Mutating a nanobody against the pseudopilin GspG

The target was GspG, the major pseudopilin of the type II secretion system, from Gammaproteobacteria.

Target sequence: LASLVVPNLLGSKEKADRQKAISDIVALENALDMYRLDNGRYPTTEQGLEALIQQPANMADSRNYRTGGYIKRLPKDPWGNDYQYLSPGE

Starting nanobody, numbered sequentially along the chain: EVQLVESGGGQVETGGSLRLSCQASGSAKNIPLNAWFRQRPGKEREFVATITESGFVTTYGSSVKGRFTISRDNAKSTVYLQMNSLKPEDTAVYYCYAYDRESDSWGQGTQVTVSS

Co-folded model of the target and the binder:
Amino acid sequence: LASLVVPNLLGSKEKADRQKAISDIVALENALDMYRLDNGRYPTTEQGLEALIQQPANMADSRNYRTGGYIKRLPKDPWGNDYQYLSPGE
Amino acid sequence: EVQLVESGGGQVETGGSLRLSCQASGSAKNIPLNAWFRQRPGKEREFVATITESGFVTTYGSSVKGRFTISRDNAKSTVYLQMNSLKPEDTAVYYCYAYDRESDSWGQGTQVTVSS
């Protein structure tokens, strides 16, 4: 029932990894929402999460893009993989 | 609070496919992250895939990337794991996971067995 009966540092790492993943995706989705509020749409799948860091070259109207982007860095997940993005606007 | 029920496990030949489902009930709304984990015989539980509430962002463990696809249908409160090109090393108990901003929830697990 409870892993707390037997102390286990591996269990603590797994929980920390899950919590980092949660924190990362909340930050990414907040940044995507702010991008949409400024630019009227989410990035396309081809523009990707990189649109949150640097203005995409193929934007029709770049006046509303936030100086400095929407997130400082694109995180990797706790297991060393890139987060993948599929645009809702496609 | 959130209750998770996995289904779709079973036995399949190497190279085959299975689709796992995870149905959420109870306070299933506003679940920012769902995931699949697995526990292979004699191994610790390991990460397989995650998906956000919106479905826009996913990530996969290195050993399954390109073969497994996580998806969701929010109208049915269901998360799926499509497993293709299955190998014997994919044999494990697969667990559905949900984080609902307050607590972790785990399903009971569903056995997947991949035979040679």

All structures and affinity changes described here were predicted by a computational model, and none was measured.

1. The first variant changed the binder's S to T at position 54, T to P at 59 and Y to L at 99. In CDR2, S54 had hydrogen-bonded to target E29, while T59 had bonded to target D77 and the D82 backbone and rested against Y83. In CDR3, Y99 had touched target I22. Predicted affinity fell sharply, and the starting design remained the parent sequence. The model could not place the binder reliably. Proline has neither a hydroxyl nor a backbone NH, making it a plausible cause, though the mutations were not tested separately.

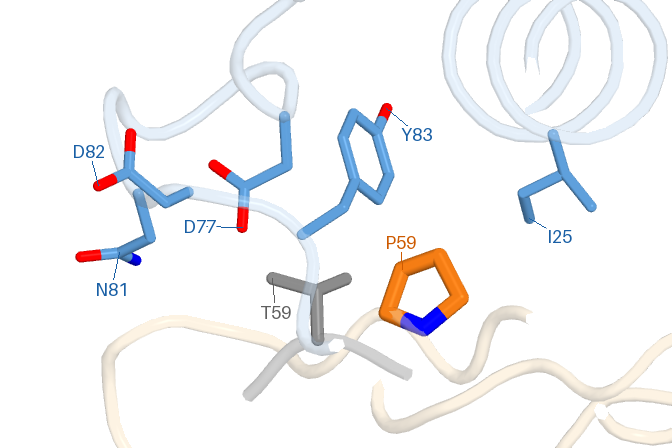
T to P at binder position 59 near target D77, D82 and Y83, with the old side chain gray, the new one orange and target residues blue. Only one of the repeated predictions is pictured each time, with dashes for its possible hydrogen bonds; the discussion ignores those that don't recur across predictions.

2. Next came F to L at position 56 and T to I at 58, both in CDR2. F56 had packed against target Y42, Y85 and P88, and the two positions had formed backbone hydrogen bonds with target L86 and Q84, respectively. Predicted affinity held steady, so the parent sequence stayed. L56 kept the packing and also reached target L32 and S87, and the backbone bonds survived. An aromatic ring was apparently dispensable at 56.

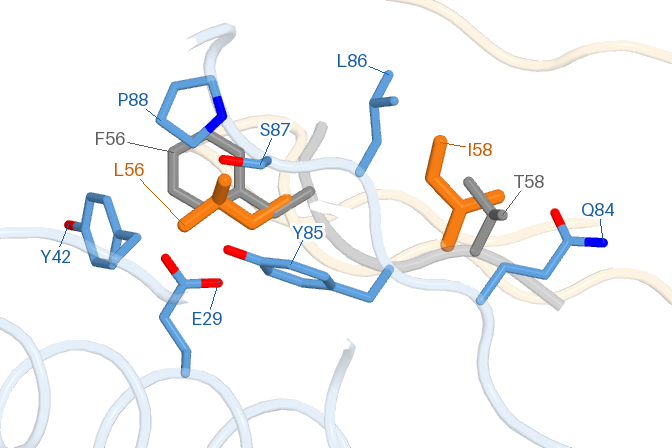
F to L at 56 and T to I at 58, with target Y42 and Q84 through P88.

3. A single mutation, Y to S at position 97, removed a CDR3 ring that had packed against and hydrogen-bonded to target R18. There was no appreciable change in predicted affinity, and the mutation was not kept. S97 made no stable contact, and binder F56 lost touch with target Y85. Perhaps the tyrosine mattered little because binder F37, D104 and W106 also engaged R18.

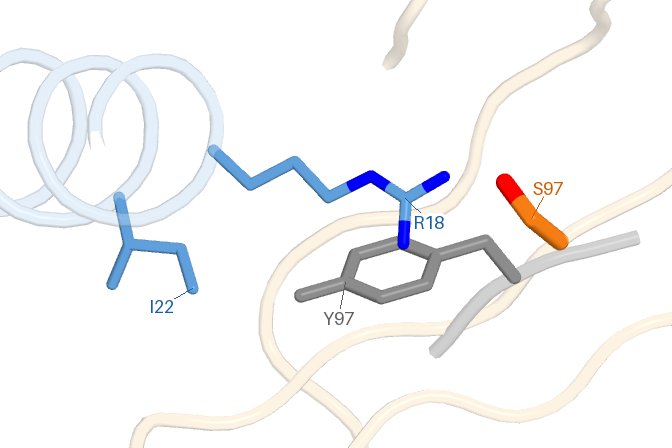
Y to S at 97, beside target R18 and I22.

4. T to S at position 59 took a methyl group off the binder residue that had contacted target D77, D82 and Y83. Predicted affinity rose, and this variant became the parent sequence. S59 kept the hydrogen bond to D77 and the packing on D77 and Y83, but gave up the bond to the D82 backbone. The contacts alone did not explain the gain, although a smaller hydroxyl-bearing residue may have sat more easily against this target loop.

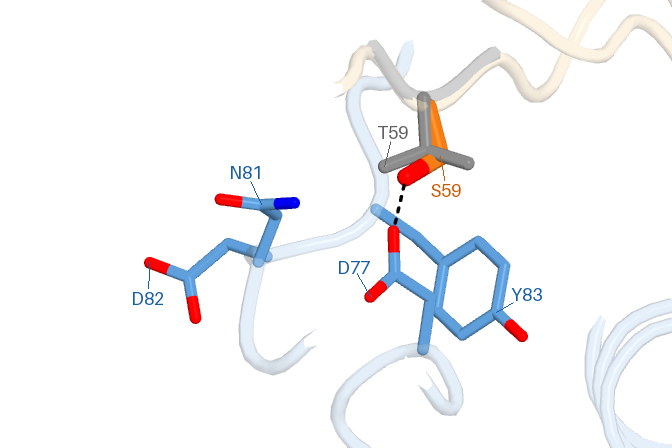
T to S at 59, with target D77, N81, D82 and Y83.

5. Within CDR2, this variant combined S to F at position 54, F to V at 56 and T to Y at 58. S54 had bonded to target E29, F56 had lain against target Y42, Y85 and P88, and T58 had paired with the target's Q84 backbone. The result was a fall in predicted affinity, leaving the parent sequence in place. F54 found no lasting partner and V56 no longer reached Y42, though Y58 packed along target Q84, Y85 and L86. Binder L33, Y60 and S62 also lost contacts. The missing E29 bond and the shorter side chain at 56 may have outweighed the new packing.

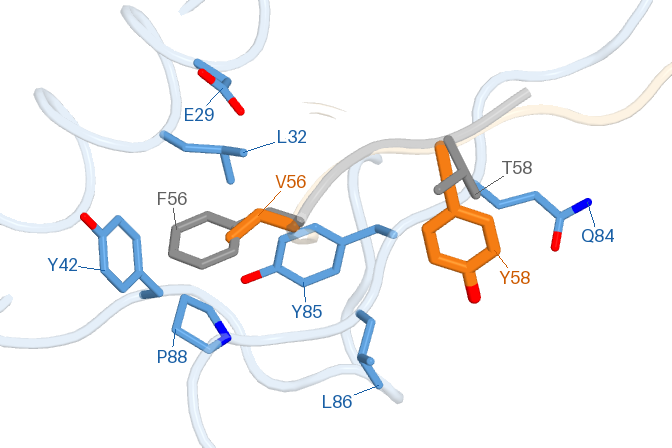
F to V at 56 and T to Y at 58, near target Y42, Q84, Y85 and L86.

6. The binder then received V to I at position 57, T to P at 58 and Y to L at 99. V57 had packed on target Y83, T58 had made its backbone bond with target Q84, and Y99 had contacted target I22. Predicted affinity dropped steeply, and the variant was discarded. No trustworthy complex emerged. Proline at 58 would be expected to disrupt the backbone pairing, but leucine at 99, shared with the first variant, could also have contributed.

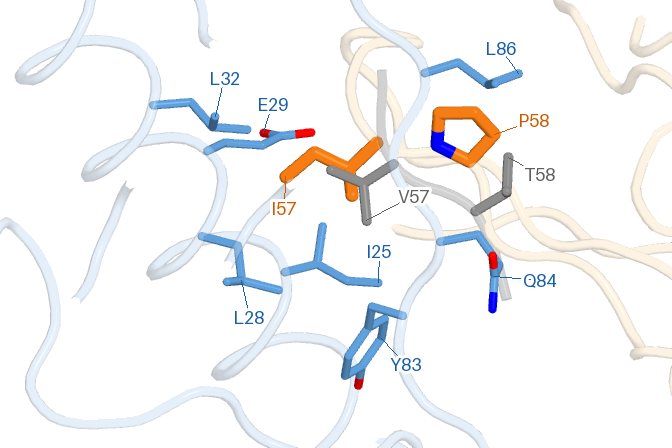
V to I at 57 and T to P at 58, near target L28, Y83 and Q84.

7. L to V at position 33, in CDR1, was paired with Y to W at 99. Both sites faced a target helix, where L33 had touched A21, I22 and I25, and Y99 had touched I22. With predicted affinity essentially unchanged, neither mutation was carried forward. V33 lost A21, W99 still met I22, and binder V57 picked up target L28. This hydrophobic patch seemed to tolerate some variation in side-chain size.

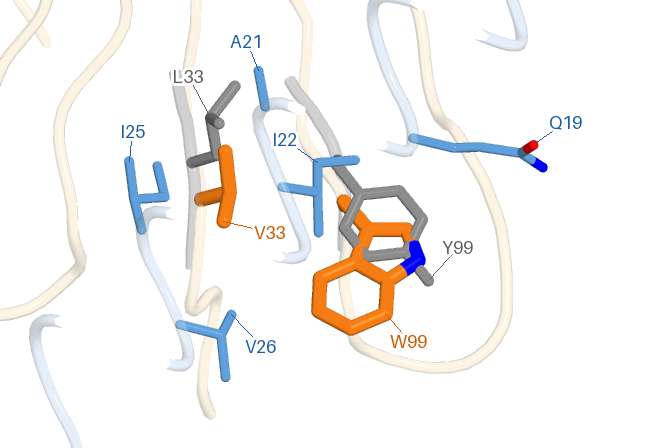
L to V at 33 and Y to W at 99, facing target A21, I22 and I25.

8. Another variant carried F to D at position 56, T to I at 58 and Y to P at 99. F56 had covered target Y42, Y85 and P88, T58 had bonded to the target's Q84 backbone, and Y99 had rested on target I22. A large fall in predicted affinity followed, and the parent sequence was retained. The binding mode was too uncertain to assign contacts. Since I58 had been tolerated earlier, suspicion fell on the others: aspartate would bring negative charge near target E29, and proline might distort CDR3.

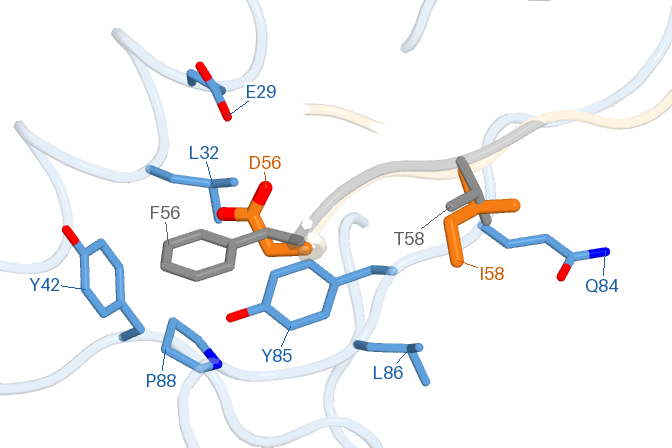
F to D at 56 and T to I at 58, near target E29, Y42, Q84 and Y85.

9. The next mutations were T to S at position 52, F to R at 56 and T to I at 58. T52 had packed on target I25 and E29 and hydrogen-bonded to the latter. F56 had lain on the target's Y42, Y85 and P88, beside the backbone bond from T58 to target Q84. Predicted affinity rose substantially, and all three mutations entered the parent sequence. R56 preserved the packing and its backbone bond to target L86, while adding salt bridges to target E29 and D33 and a hydrogen bond to Y42. S52 still bonded to E29, I58 packed on L86, and binder V57 gained target L28 and E29. Arginine was the likeliest contributor, since its long stem could replace the ring while its charge met the acidic helix, but it was never tested alone.

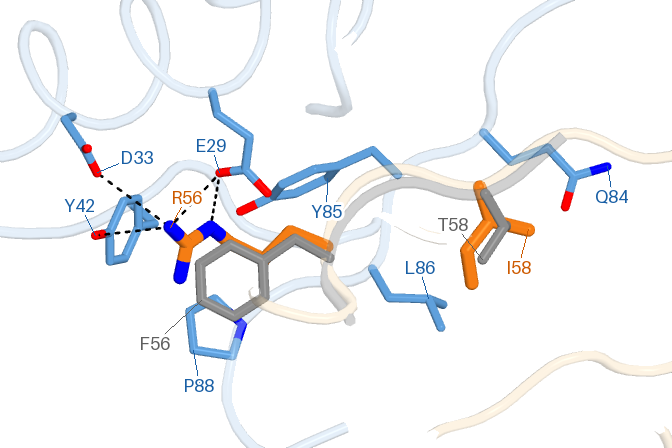
F to R at 56 and T to I at 58, with target E29, D33, Y42 and L86.

10. This variant introduced V to L at position 57, I to S at 58 and Y to D at 97. V57 had contacted target L28, E29 and Y83, I58 had packed on target L86, and Y97 had lain against target R18. Predicted affinity fell, so the mutations were dropped. D97 formed a salt bridge with R18, and L57 reached target I25, L49 and Y85 but left Y83. S58 kept its backbone bond without the L86 packing, and binder F37 lost R18. The new charge pair evidently did not offset the other changes, though no single cause could be identified.

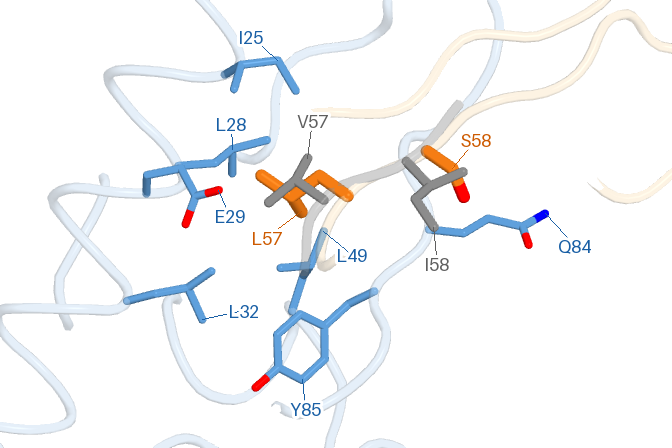
V to L at 57 and I to S at 58, near target I25, L28, L49 and Q84.

11. In CDR1, P to V at position 32 accompanied L to G at 33. P32 had only grazed target I25, whereas L33 had packed on target A21, I22 and I25. Predicted affinity increased, making this the new parent sequence. G33 had no persistent contact, but V32 now lay across target I22, I25 and V26, and binder Y99 extended to A21 and I25. Removing the leucine and the rigid proline together may have let these neighbors fit the hydrophobic helix face better.

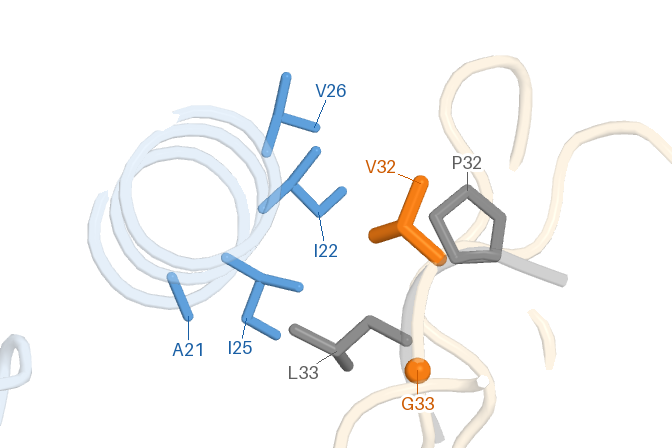
P to V at 32 and L to G at 33, against target A21, I22, I25 and V26.

12. S to L at position 59 was tried alone, replacing the serine that had hydrogen-bonded to target D77 and touched Y83. Down went predicted affinity, by a wide margin, and serine was retained. L59 packed against target D77, W79, N81 and Y83 but could not make the hydrogen bond. Pressing a bulky nonpolar group against a carboxylate that had lost its partner probably cost more than the packing returned.

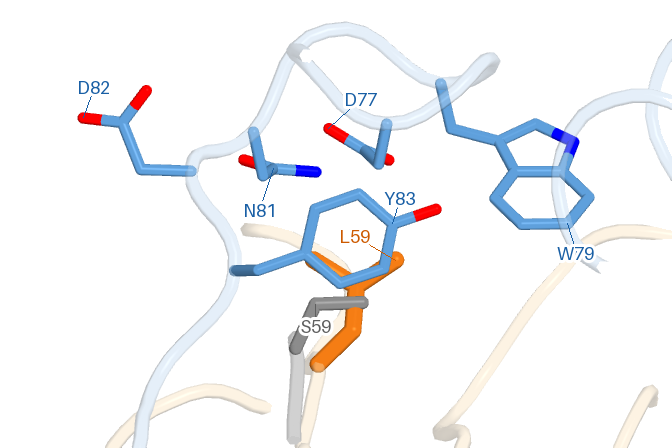
S to L at 59, among target D77, W79, N81 and Y83.

13. Y to F at position 99 removed the hydroxyl from a ring that had packed on target A21, I22 and I25. Predicted affinity stayed level, and the parent sequence kept tyrosine. F99 held those contacts and added target R18, suggesting that the ring did the work and the hydroxyl contributed little.

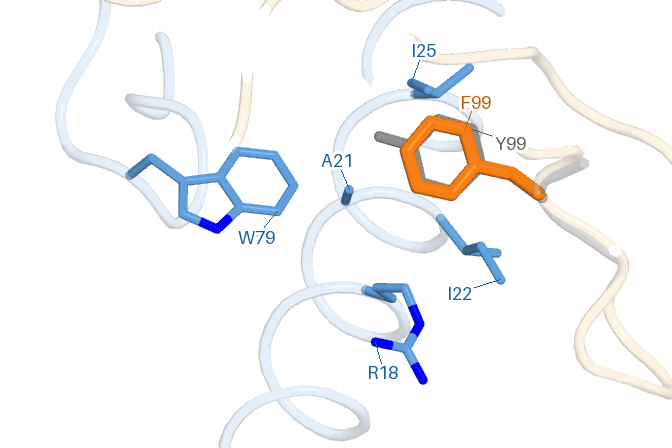
Y to F at 99, with target R18, A21, I22 and I25.

14. Further along CDR3, R to L at position 101 altered a residue that had only brushed target I22 and V26. This made no real difference to predicted affinity and was not adopted. L101 made just a glancing contact with I22, so the position was probably too peripheral for added hydrophobicity to help.

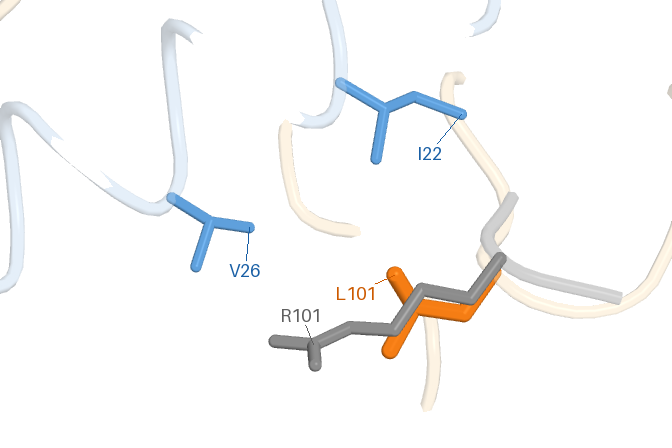
R to L at 101, near target I22 and V26.

15. S to A at position 52 and S to Q at 59 replaced the serines that had hydrogen-bonded to target E29 and D77, respectively. Predicted affinity fell markedly, and the parent sequence stood. A52 lost its bond and scarcely met the target. Q59 still bonded to D77 and also reached the target's D82 backbone, but neighboring binder Y60 lost its bond to target N81, and binder F37 lost target W79. The missing hydroxyl at 52, crowding at 59, or both could have been responsible.

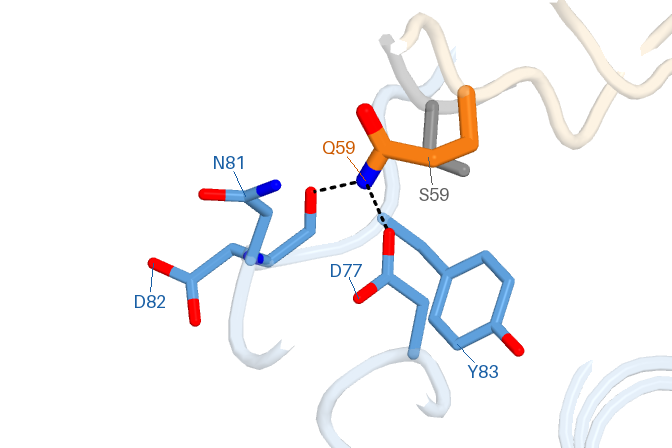
S to Q at 59, beside target D77, N81, D82 and Y83.

16. I to M at position 58 was combined with S to W at 59 and Y to W at 99. I58 had packed on target L86, S59 had bonded to target D77, and Y99 had covered target A21, I22 and I25. The variant showed a large drop in predicted affinity and was set aside. M58 and W99 both broadened their packing, and W59 bonded to D77 and reached I25, while binder F37 lost target R18 and binder V57 lost target E29. Because W99 had been tolerated before and every larger replacement at 59 had accompanied a steep fall, bulk there was the leading suspect.

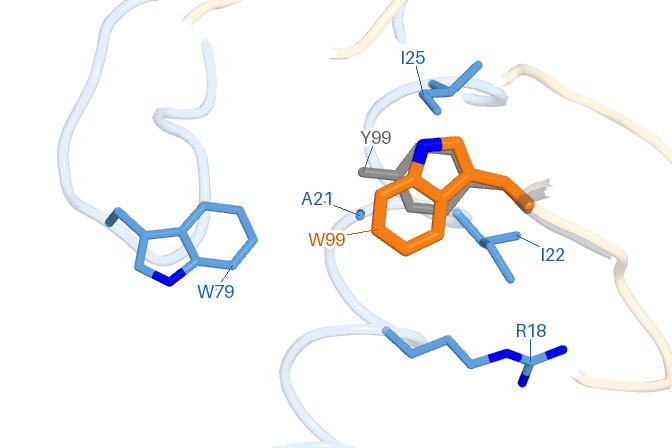
Y to W at 99, with target R18, A21, I22 and I25.

The best design was variant 11, with predicted affinity far above that of the starting nanobody and a confidently modelled interface. It carried V32, G33, S52, R56, I58 and S59.

Final sequence: EVQLVESGGGQVETGGSLRLSCQASGSAKNIVGNAWFRQRPGKEREFVATISESGRVISYGSSVKGRFTISRDNAKSTVYLQMNSLKPEDTAVYYCYAYDRESDSWGQGTQVTVSS

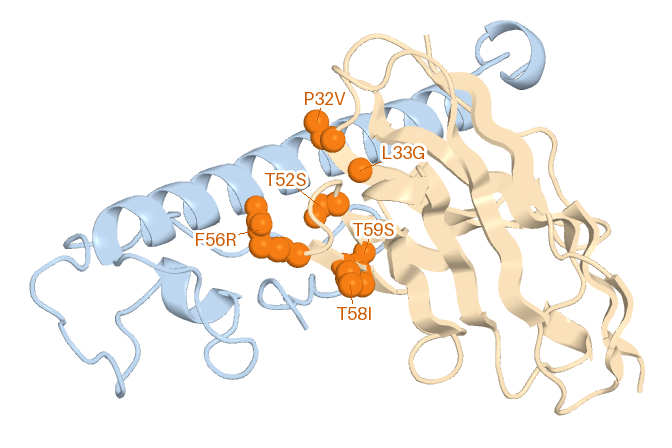
The final complex, with the target pale blue, the binder pale orange and side chains that differ from the start as orange spheres.

The predictions favored a binder whose CDR2 paired with the target's Q84 and L86 backbone through positions 58 and 56. At 56 they favored a long, positive side chain that could pack on target Y42, Y85 and P88 while reaching E29 and D33. Small hydroxyl-bearing residues at 52 and 54 suited target E29, and valine at 57 and isoleucine at 58 supplied nonpolar packing. Position 59 appeared the most size-sensitive, with serine preferred opposite target D77.

On the target's A21, I22, I25 and V26 patch, the model favored valine at binder position 32 together with glycine at 33, alongside an aromatic ring at 99. Binder F37, F47, R45, D104 and W106, none of which was mutated, covered target E14, R18 and W79, while the changes at 97 and 101 offered no gain. The predictions argued most directly against bulk at 59. From combined mutations only, they also disfavored proline at 58, 59 or 99, leucine at 99, aspartate or valine at 56, and loss of the hydroxyls facing E29.